Interviewer: What is the target?

Designer: A DNA-binding protein, possibly just one domain of it, and the binder is an antibody Fv. The structures and every shift in binding here come from computation, not experiment.

Interviewer: The target sequence is: MKEILTETLRKSGAAVCDKIKEMFLSGECDHLAANDLETWTQLANPAKYYTGEEAVSYLNVTSKRFYEYRKAKLVPDPVKIKGFPKPLYTKVMLDEAIKTISGMSERDIYMRILNAKSRESRAKERRGA

The starting antibody is: VH: QVQLLESGGKLVKPGGSLRLSCAASGFSFDNYGMIWIRQAPGKGLEWISYISGFNKPAIYADSLMGRFTISRDNAKNSLYLQMNSLRTEDTAVYYCARSGGSVLRRRYSDGYLEHWGQGTLVTVSS VL: DIVMTQSPLSLPVTPGEPASISCRSSQSLEALDFAYFLEWYLQKPGQSPQLLIYLNSKRASGVPDRFSGSGSGTDFTLKISRVEAEDAGVYYCMQDLDFPNTFGGGTKVEIK

Predicted structure:
């Protein structure tokens, strides 16, 4: 049965097609069978997971700034994946965080970070520290 | 080269007031938070106040009980500490230090205190 | 506030010998699975404090590799592998997880 990259994939799979082309031109697909659709799907949409250190580098910020983003919920909590010893971030999570942060003023981001710290400080004061 | 220089420390009587200054150079002052830290003679370091590169917020150690006010003038690259109702326990060397970046630009440092001034001595004595 | 407790208070050391300074925090300084917001400073006589170690284990620019930081959770250690005369002074740990940033009480290293 013929493998067909049909026009029905045109809109949602445009990036898929570009990736497959690049991989064929680079020789990365030299060992693939022509009819292995599952292999092509995995090559076109590889899961990308980032460790905490890789996520800090991906956002191109300091570790302290990244921590502040996490506390302020500007970067979501990482996920735990079976078989991995460290929690991980997906590319989608990090790209959405970048988009959200880039759409905020510096003042709004700073105030959100500070408010997250103030909440923790108030909780400490109520415990009678 | 980053430089911080405190000034204004002198002998004052209890109940008096004093304003300290910190002149900054060698960096984009308005992009960083600034901190005042003090050290009483023969004692350890005590964090006392923080101010962001934006006009607010300012944060104070609870021990100050509203007697001190931190401020900055970004046009003059200057940090200030207004000290009122001074007590003998306020006798210390006062340092300014550069904290972490207040702006989201990627090249700014974390909040560790790499750059300190030389300190200015405040003596509160009757 | 996060309380930082240092030991020992005073540490006499013979030149060429190792030194070890302990710092304990009242709560975990683990912020991320790879970072502890804990710094070490040295204050030499008559000088302002200078940064030695940041993020628990990273040496500041120009700091010799005989200085190392380690630890996790609430227990942290600064080690000097071979003490030199210029290492004399008071060492402070500081947490920068939350404001107020709090310092340990200091450890005075004296050269015998």
């Amino acid at each position: 049965m013929k493998e067909i990259l049909t026009e029905t994939l045109r809109k949602s799979g445009a990036a898929v097609c570009d990736k497959i082309k690049e991989m064929f031109l680079s020789g990365e697909c030299d060992h693939l069978a022509a009819n292995d659709l599952e292999t092509w799907t995995q090559l076109a949409n590889p899961a990308k997971y980032y460790t905490g250190e890789e996520a800090v580098s991906y956002l191109n910020v300091t570790s302290k700034r990244f921590y502040e983003y996490r506390k302020a919920k500007l970067v979501p909590d990482p996920v735990k994946i079976k078989g991995f010893p460290k929690p991980l971030y997906t590319k989608v999570m990090l790209d959405e965080a970048i988009k959200t942060i880039s759409g905020m003023s510096e003042r709004d981001i700073y105030m959100r970070i500070l408010n997250a710290k103030s909440r923790e400080s108030r909780a400490k004061e109520r415990r009678g520290a | 080269q980053v430089q911080l220089l405190e000034s204004g420390g002198k002998l004052v009587k209890p109940g008096g007031s004093l304003r300290l200054s910190c002149a900054a150079s060698g960096f984009s002052f308005d992009n960083y938070g600034m901190i005042w830290i003090r050290q009483a003679p023969g004692k350890g370091l005590e964090w006392i106040s923080y101010i962001s590169g934006f006009n607010k917020p300012a944060i104070y150690a609870d021990s100050l009980m509203g007697r001190f006010t931190i401020s900055r003038d970004n046009a003059k690259n200057s940090l200030y500490l207004q000290m009122n109702s001074l007590r003998t326990e306020d006798t210390a060397v006062y340092y300014c230090a550069r904290s972490g970046g207040s702006v989201l630009r990627r090249r700014y440092s974390d909040g560790y205190l790499e750059h300190w001034g030389q300190g200015t001595l405040v003596t509160v004595s009757s | 506030d996060i309380v930082m407790t240092q030991s020992p208070l005073s540490l006499p050391v013979t030149p060429g010998e190792p030194a070890s300074i302990s710092c304990r925090s009242s709560q975990s300084l683990e912020a991320l699975d790879f970072a502890y917001f804990l710094e070490w400073y040295l204050q030499k006589p008559g000088q302002s404090p200078q940064l030695l170690i940041y993020l628990n284990s990273k040496r500041a620019s120009g700091v010799p590799d005989r200085f190392s930081g380690s630890g996790s959770g609430t227990d942290f250690t600064l080690k000097i592998s071979r003490v030199e005369a210029e290492d004399a002074g008071v060492y402070y740990c500081m947490q920068d997880l939350d404001f107020p940033n709090t310092f340990g009480g200091g450890t005075k290293v004296e050269i015998k």

Where does it sit?

Designer: On a largely helical surface. Numbering each chain sequentially, VL covers the target's Gly52 to Val56 and Ser63 to Tyr67. VH CDR-H3 reaches target Thr62 and Lys64, while CDR-H2 lies against Glu106 and Tyr110.

Interviewer: What does VL p.Phe37His do in CDR-L1?

Designer: Predicted affinity decreases. VL Phe37 rests against target Ser63, Lys64 and Tyr67, whereas the histidine mutant cannot be placed reliably. A smaller, more polar ring may suit that surface less well. The starting design remains the incumbent.

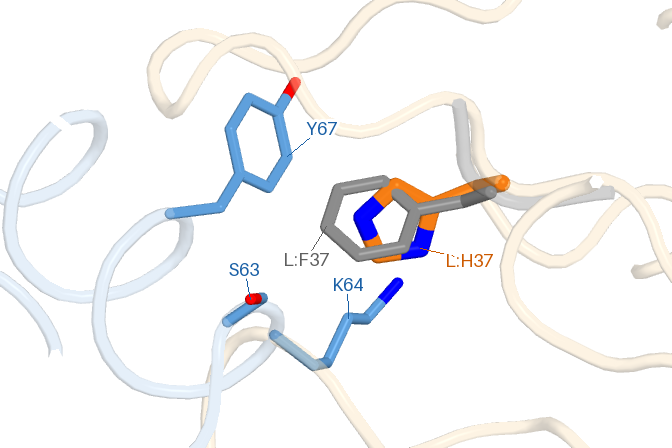
VL p.Phe37His, with the old side chain gray, the new one orange, and target Ser63, Lys64 and Tyr67 blue. Each close-up shows one of several predicted models, with close polar atoms joined by dashes; the description keeps to bonds found in a majority of the models.

Interviewer: And VL p.Phe37Tyr?

Designer: It also scores below the incumbent, again with an uncertain placement. Tyrosine keeps the ring and adds only a hydroxyl. Both replacements bring polarity, so I infer that this spot prefers a nonpolar ring. Phenylalanine stays.

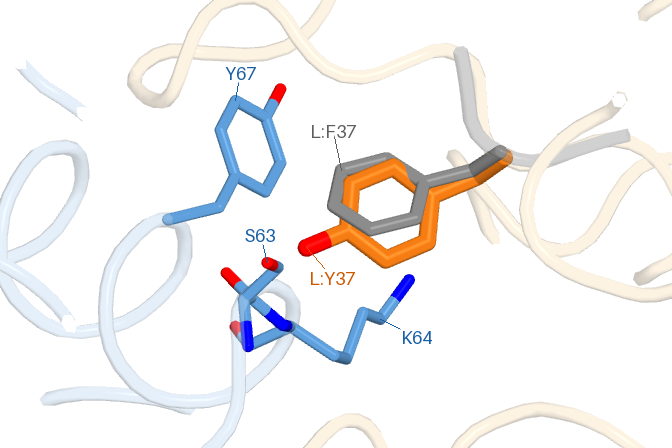
VL p.Phe37Tyr beside target Ser63, Lys64 and Tyr67.

Interviewer: What about VH p.Ser52Arg + p.Lys56Asp in CDR-H2?

Designer: Computed binding goes up, and this mutant becomes the incumbent. Both old residues only graze target Tyr110. VH Arg52 now forms a salt bridge with target Glu68, despite the like charge of target Arg65 nearby, and VH Asp56 settles against Tyr110. VL Asp98 also switches its salt bridge from target Lys124 to Lys117. Better charge matching is plausible, but neither substitution can be credited alone.

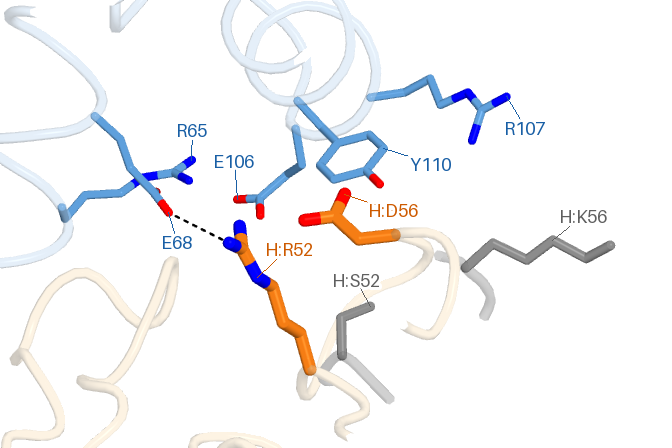
VH p.Ser52Arg + p.Lys56Asp with target Arg65, Glu68, Arg107 and Tyr110.

Interviewer: How does VH p.Arg52Asn + VH p.Tyr108Trp + VL p.Phe34Thr fare?

Designer: It scores far below the incumbent and is dropped. In the incumbent, VH Arg52 pairs with target Glu68, and VH Tyr108 in CDR-H3 hydrogen-bonds to that glutamate while leaning on Arg65. VL Phe34 in CDR-L1 covers target Gly52, Glu53, Val56 and Phe66. The mutant has no dependable pose, so the lost charge, the bulkier tryptophan or the missing phenyl ring could each be responsible.

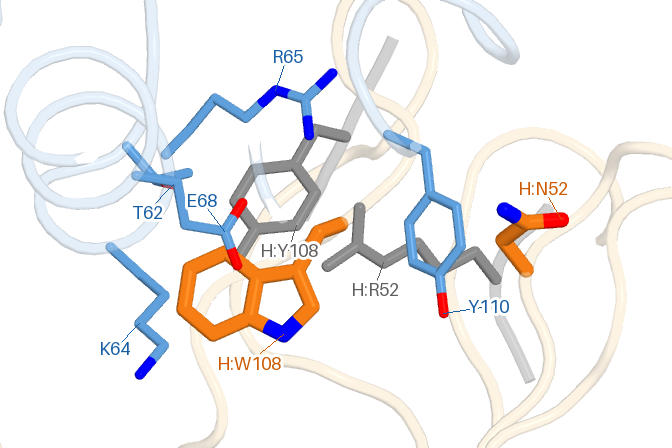
VH p.Arg52Asn + p.Tyr108Trp with target Thr62, Lys64, Arg65, Glu68 and Tyr110.

Interviewer: What happens with VH p.Phe54Pro?

Designer: Predicted affinity increases, so proline is carried forward. This CDR-H2 phenylalanine only brushes target Glu106, and proline makes no lasting contact. The antibody shifts, however: VH Arg106 gains a salt bridge with target Glu106, and VH Tyr108 trades its packing against target Arg65 for a hydrogen bond through its own backbone. The benefit seems indirect, perhaps from a reshaped loop.

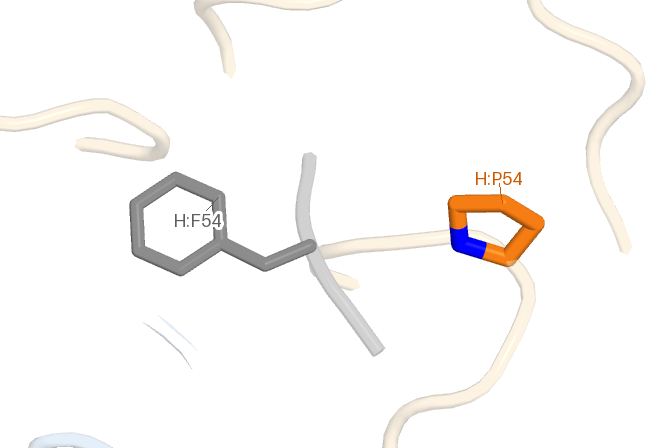
VH p.Phe54Pro, with no target residue near enough to show.

Interviewer: And VL p.Phe34His?

Designer: Computed binding goes down sharply, and the incumbent stands. Phenylalanine lies over target Gly52, Glu53 and Val56, but histidine keeps no stable hold. VL Leu32 moves from target Tyr67 to Ser63, and VH Pro57 loses its backbone hydrogen bond to target Tyr110. Glycine leaves an open patch of helix beside the valine, which probably needs a broad hydrophobic face. That would fit the earlier threonine mutant too.

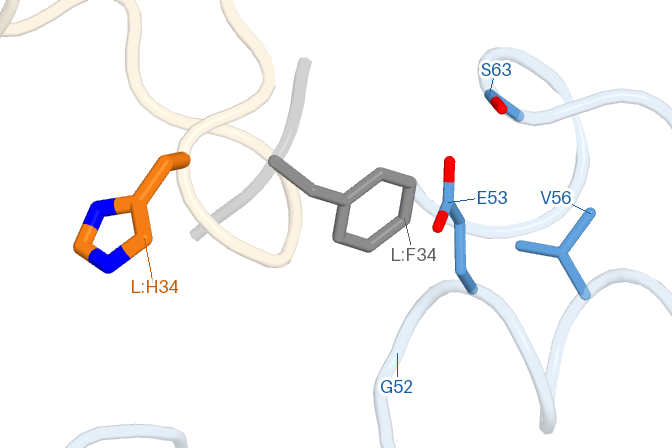
VL p.Phe34His with target Gly52, Glu53, Val56 and Ser63.

Interviewer: What comes of VH p.Asp56Thr + p.Leu104Ile + p.Asp110Asn?

Designer: Predicted affinity decreases, so none is kept. VH Thr56 still meets target Tyr110 but lacks the aspartate's salt bridge to Arg107. In CDR-H3, Ile104 gives up leucine's contact with target Asn60, while Asn110 removes a like charge near target Glu68 and rests on Thr62. The pose moves, also breaking VH Arg106's salt bridge and VH Tyr108's backbone bond. Lost charge pairing may outweigh the relieved repulsion, though the causes are entangled.

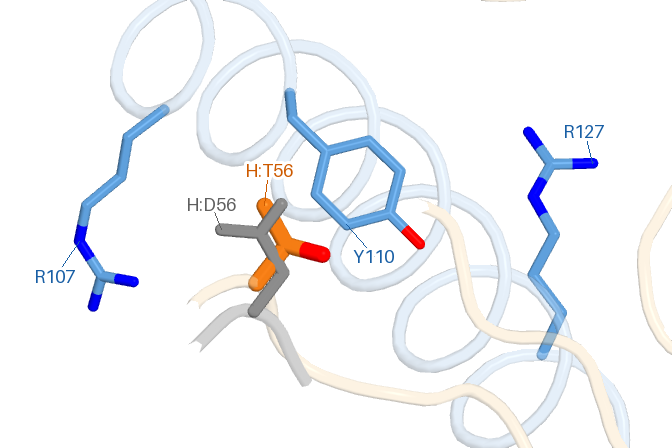
VH p.Asp56Thr with target Arg107, Tyr110 and Arg127.

Interviewer: How about VH p.Gly33Glu + VH p.Tyr108Asn + VL p.Leu32Asn?

Designer: This mutant scores above the incumbent and replaces it. In CDR-H1, where glycine offers no contact, Glu33 forms a salt bridge with target Arg65. VH Asn108 loses the tyrosine's backbone bond to Arg65 and just skims Thr62. VL Asn32 keeps leucine's contacts with target Phe66 and Tyr67, leaves Arg70, and hydrogen-bonds to the Ser63 backbone.

As the pose shifts, VH Ser102 and Arg105 gain hydrogen bonds to target Arg65 and Ile101 respectively, and VH Asp110 leaves target Glu68 for Thr62, though VH Arg106 loses its salt bridge. The new polar pairings may explain the gain, but it belongs to the whole set.

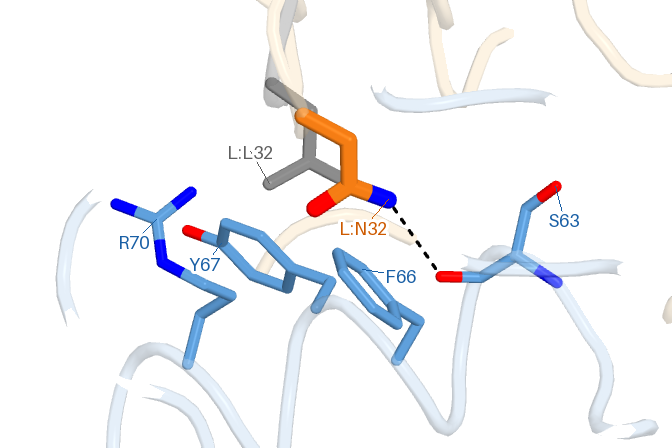
VL p.Leu32Asn with target Ser63, Phe66, Tyr67 and Arg70.

Interviewer: What does VH p.Leu104Ser do?

Designer: Computed binding goes up, giving a new incumbent. Leucine has only glancing contact with target Arg65 and Glu106, and serine has nothing persistent. Around it, VH Arg106 regains its salt bridge with Glu106 and VH Asn108 meets target Val61, while VH Ser102, Arg105 and Asp110 lose hydrogen bonds. A small polar residue may let CDR-H3 settle better than a poorly buried hydrophobic one.

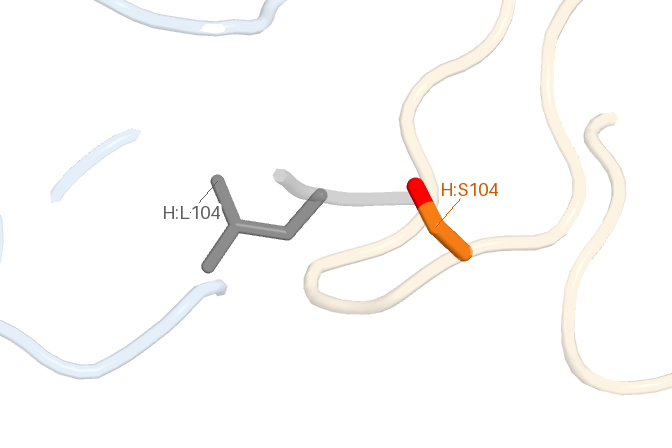
VH p.Leu104Ser, with no target residue within drawing range.

Interviewer: And VH p.Arg106Gly?

Designer: Predicted affinity is essentially unchanged, and arginine stays. It pairs with target Glu106 and hydrogen-bonds to the backbones of Ile101 and Met104, whereas glycine makes a backbone bond to target Arg65 instead. That may compensate, or the arginine may contribute less than its contacts suggest, since exposed salt bridges compete with water.

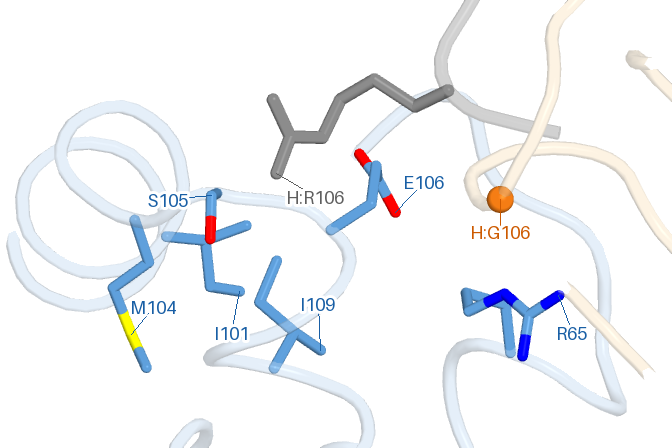
VH p.Arg106Gly with target Arg65, Ile101, Met104 and Glu106.

Interviewer: What about VH p.Pro57Asp + VH p.Arg107Gln + VL p.Asp98Gln?

Designer: Predicted affinity decreases steeply, and the incumbent is kept. VH Pro57 in CDR-H2 nestles against target Tyr110, Met111 and Leu114, with a backbone bond to Tyr110; aspartate holds none of this. VH Gln107 loses the arginine's backbone bond to target Arg65, and VL Gln98 in CDR-L3 loses the salt bridge to Lys117. The pose shifts, and VH Asn55 and Asp56 lose contacts too. A charge probably suits that hydrophobic patch poorly, but its share of the loss is unknown.

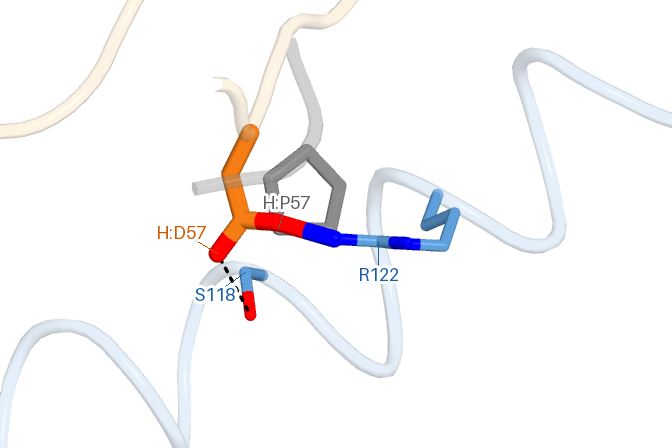
VH p.Pro57Asp with target Ser118 and Arg122.

Interviewer: How does VH p.Ala58Pro fare?

Designer: It scores level with the incumbent and isn't adopted. Neither residue engages the target, and CDR-H2 apparently tolerates the stiffer backbone.

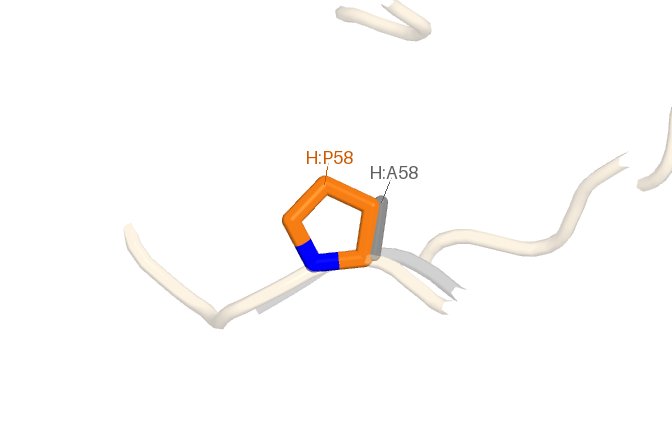
VH p.Ala58Pro, with no target residue close enough to appear.

Interviewer: And VH p.Ser102Val?

Designer: Computed binding hardly moves, so serine stays. Either residue only grazes target Thr62, leaving valine little to bury. VH Asp110 gains a hydrogen bond to Thr62, while VH Arg106 loses some packing against target Glu106.

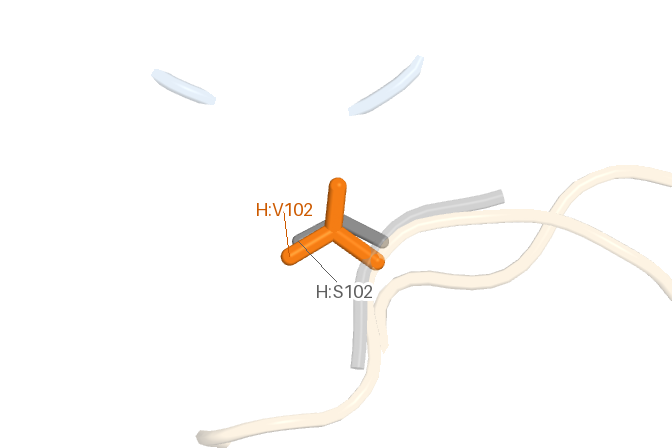
VH p.Ser102Val, shown without target residues because none is near enough.

Interviewer: What happens with VH p.Asp110Gly?

Designer: Predicted affinity stays about the same, and the incumbent remains. Aspartate sits against target Thr62 and hydrogen-bonds to the Lys64 backbone, while glycine scarcely reaches them. VH Val103 takes up contact with target Asn60, Val61 and Thr62 as VH Asn108 lets go, so the loop seems able to exchange one grip for another.

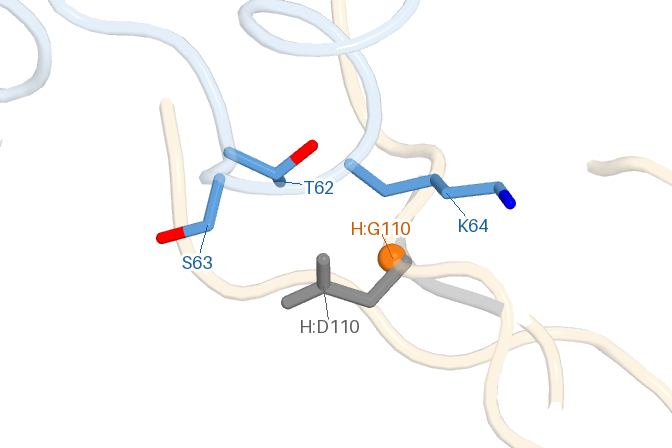
VH p.Asp110Gly with target Thr62, Ser63 and Lys64.

Interviewer: Which design is best overall?

Designer: The one carrying VH p.Gly33Glu + p.Ser52Arg + p.Phe54Pro + p.Lys56Asp + p.Leu104Ser + p.Tyr108Asn, together with VL p.Leu32Asn. Its computed binding is far above the starting design's, with moderate confidence in the interface.

Its sequence is: VH: QVQLLESGGKLVKPGGSLRLSCAASGFSFDNYEMIWIRQAPGKGLEWISYIRGPNDPAIYADSLMGRFTISRDNAKNSLYLQMNSLRTEDTAVYYCARSGGSVSRRRNSDGYLEHWGQGTLVTVSS VL: DIVMTQSPLSLPVTPGEPASISCRSSQSLEANDFAYFLEWYLQKPGQSPQLLIYLNSKRASGVPDRFSGSGSGTDFTLKISRVEAEDAGVYYCMQDLDFPNTFGGGTKVEIK

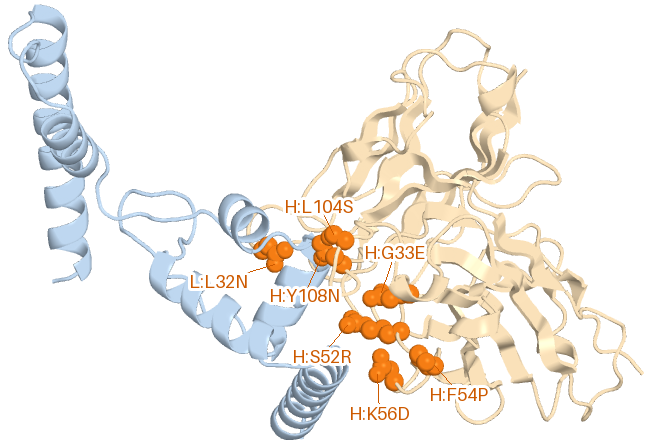
The final complex, with the target pale blue, the antibody pale orange, and side chains that differ from the start as orange spheres.

Interviewer: What does this target want from a binder?

Designer: The predictions most clearly favor phenylalanine at VL 34, over target Gly52 and Val56, and at VL 37, against Ser63, Lys64 and Tyr67. With evidence only from combined substitutions, they also favor VH Pro57 on the hydrophobic patch around target Tyr110, VL Asn32 at the Ser63 backbone, and matched charges: VH Glu33 with target Arg65, VH Arg52 with Glu68, VH Asp56 with Arg107, and VL Asp98 with Lys117.

Proline at VH 54 and serine at VH 104 are preferred to large hydrophobic residues with little to touch, while VH 58, 102, 106 and 110 each tolerate the single substitution tried. The predictions argue against making either VL phenylalanine more polar and, less certainly, against charging VH 57 or stripping those matched charges.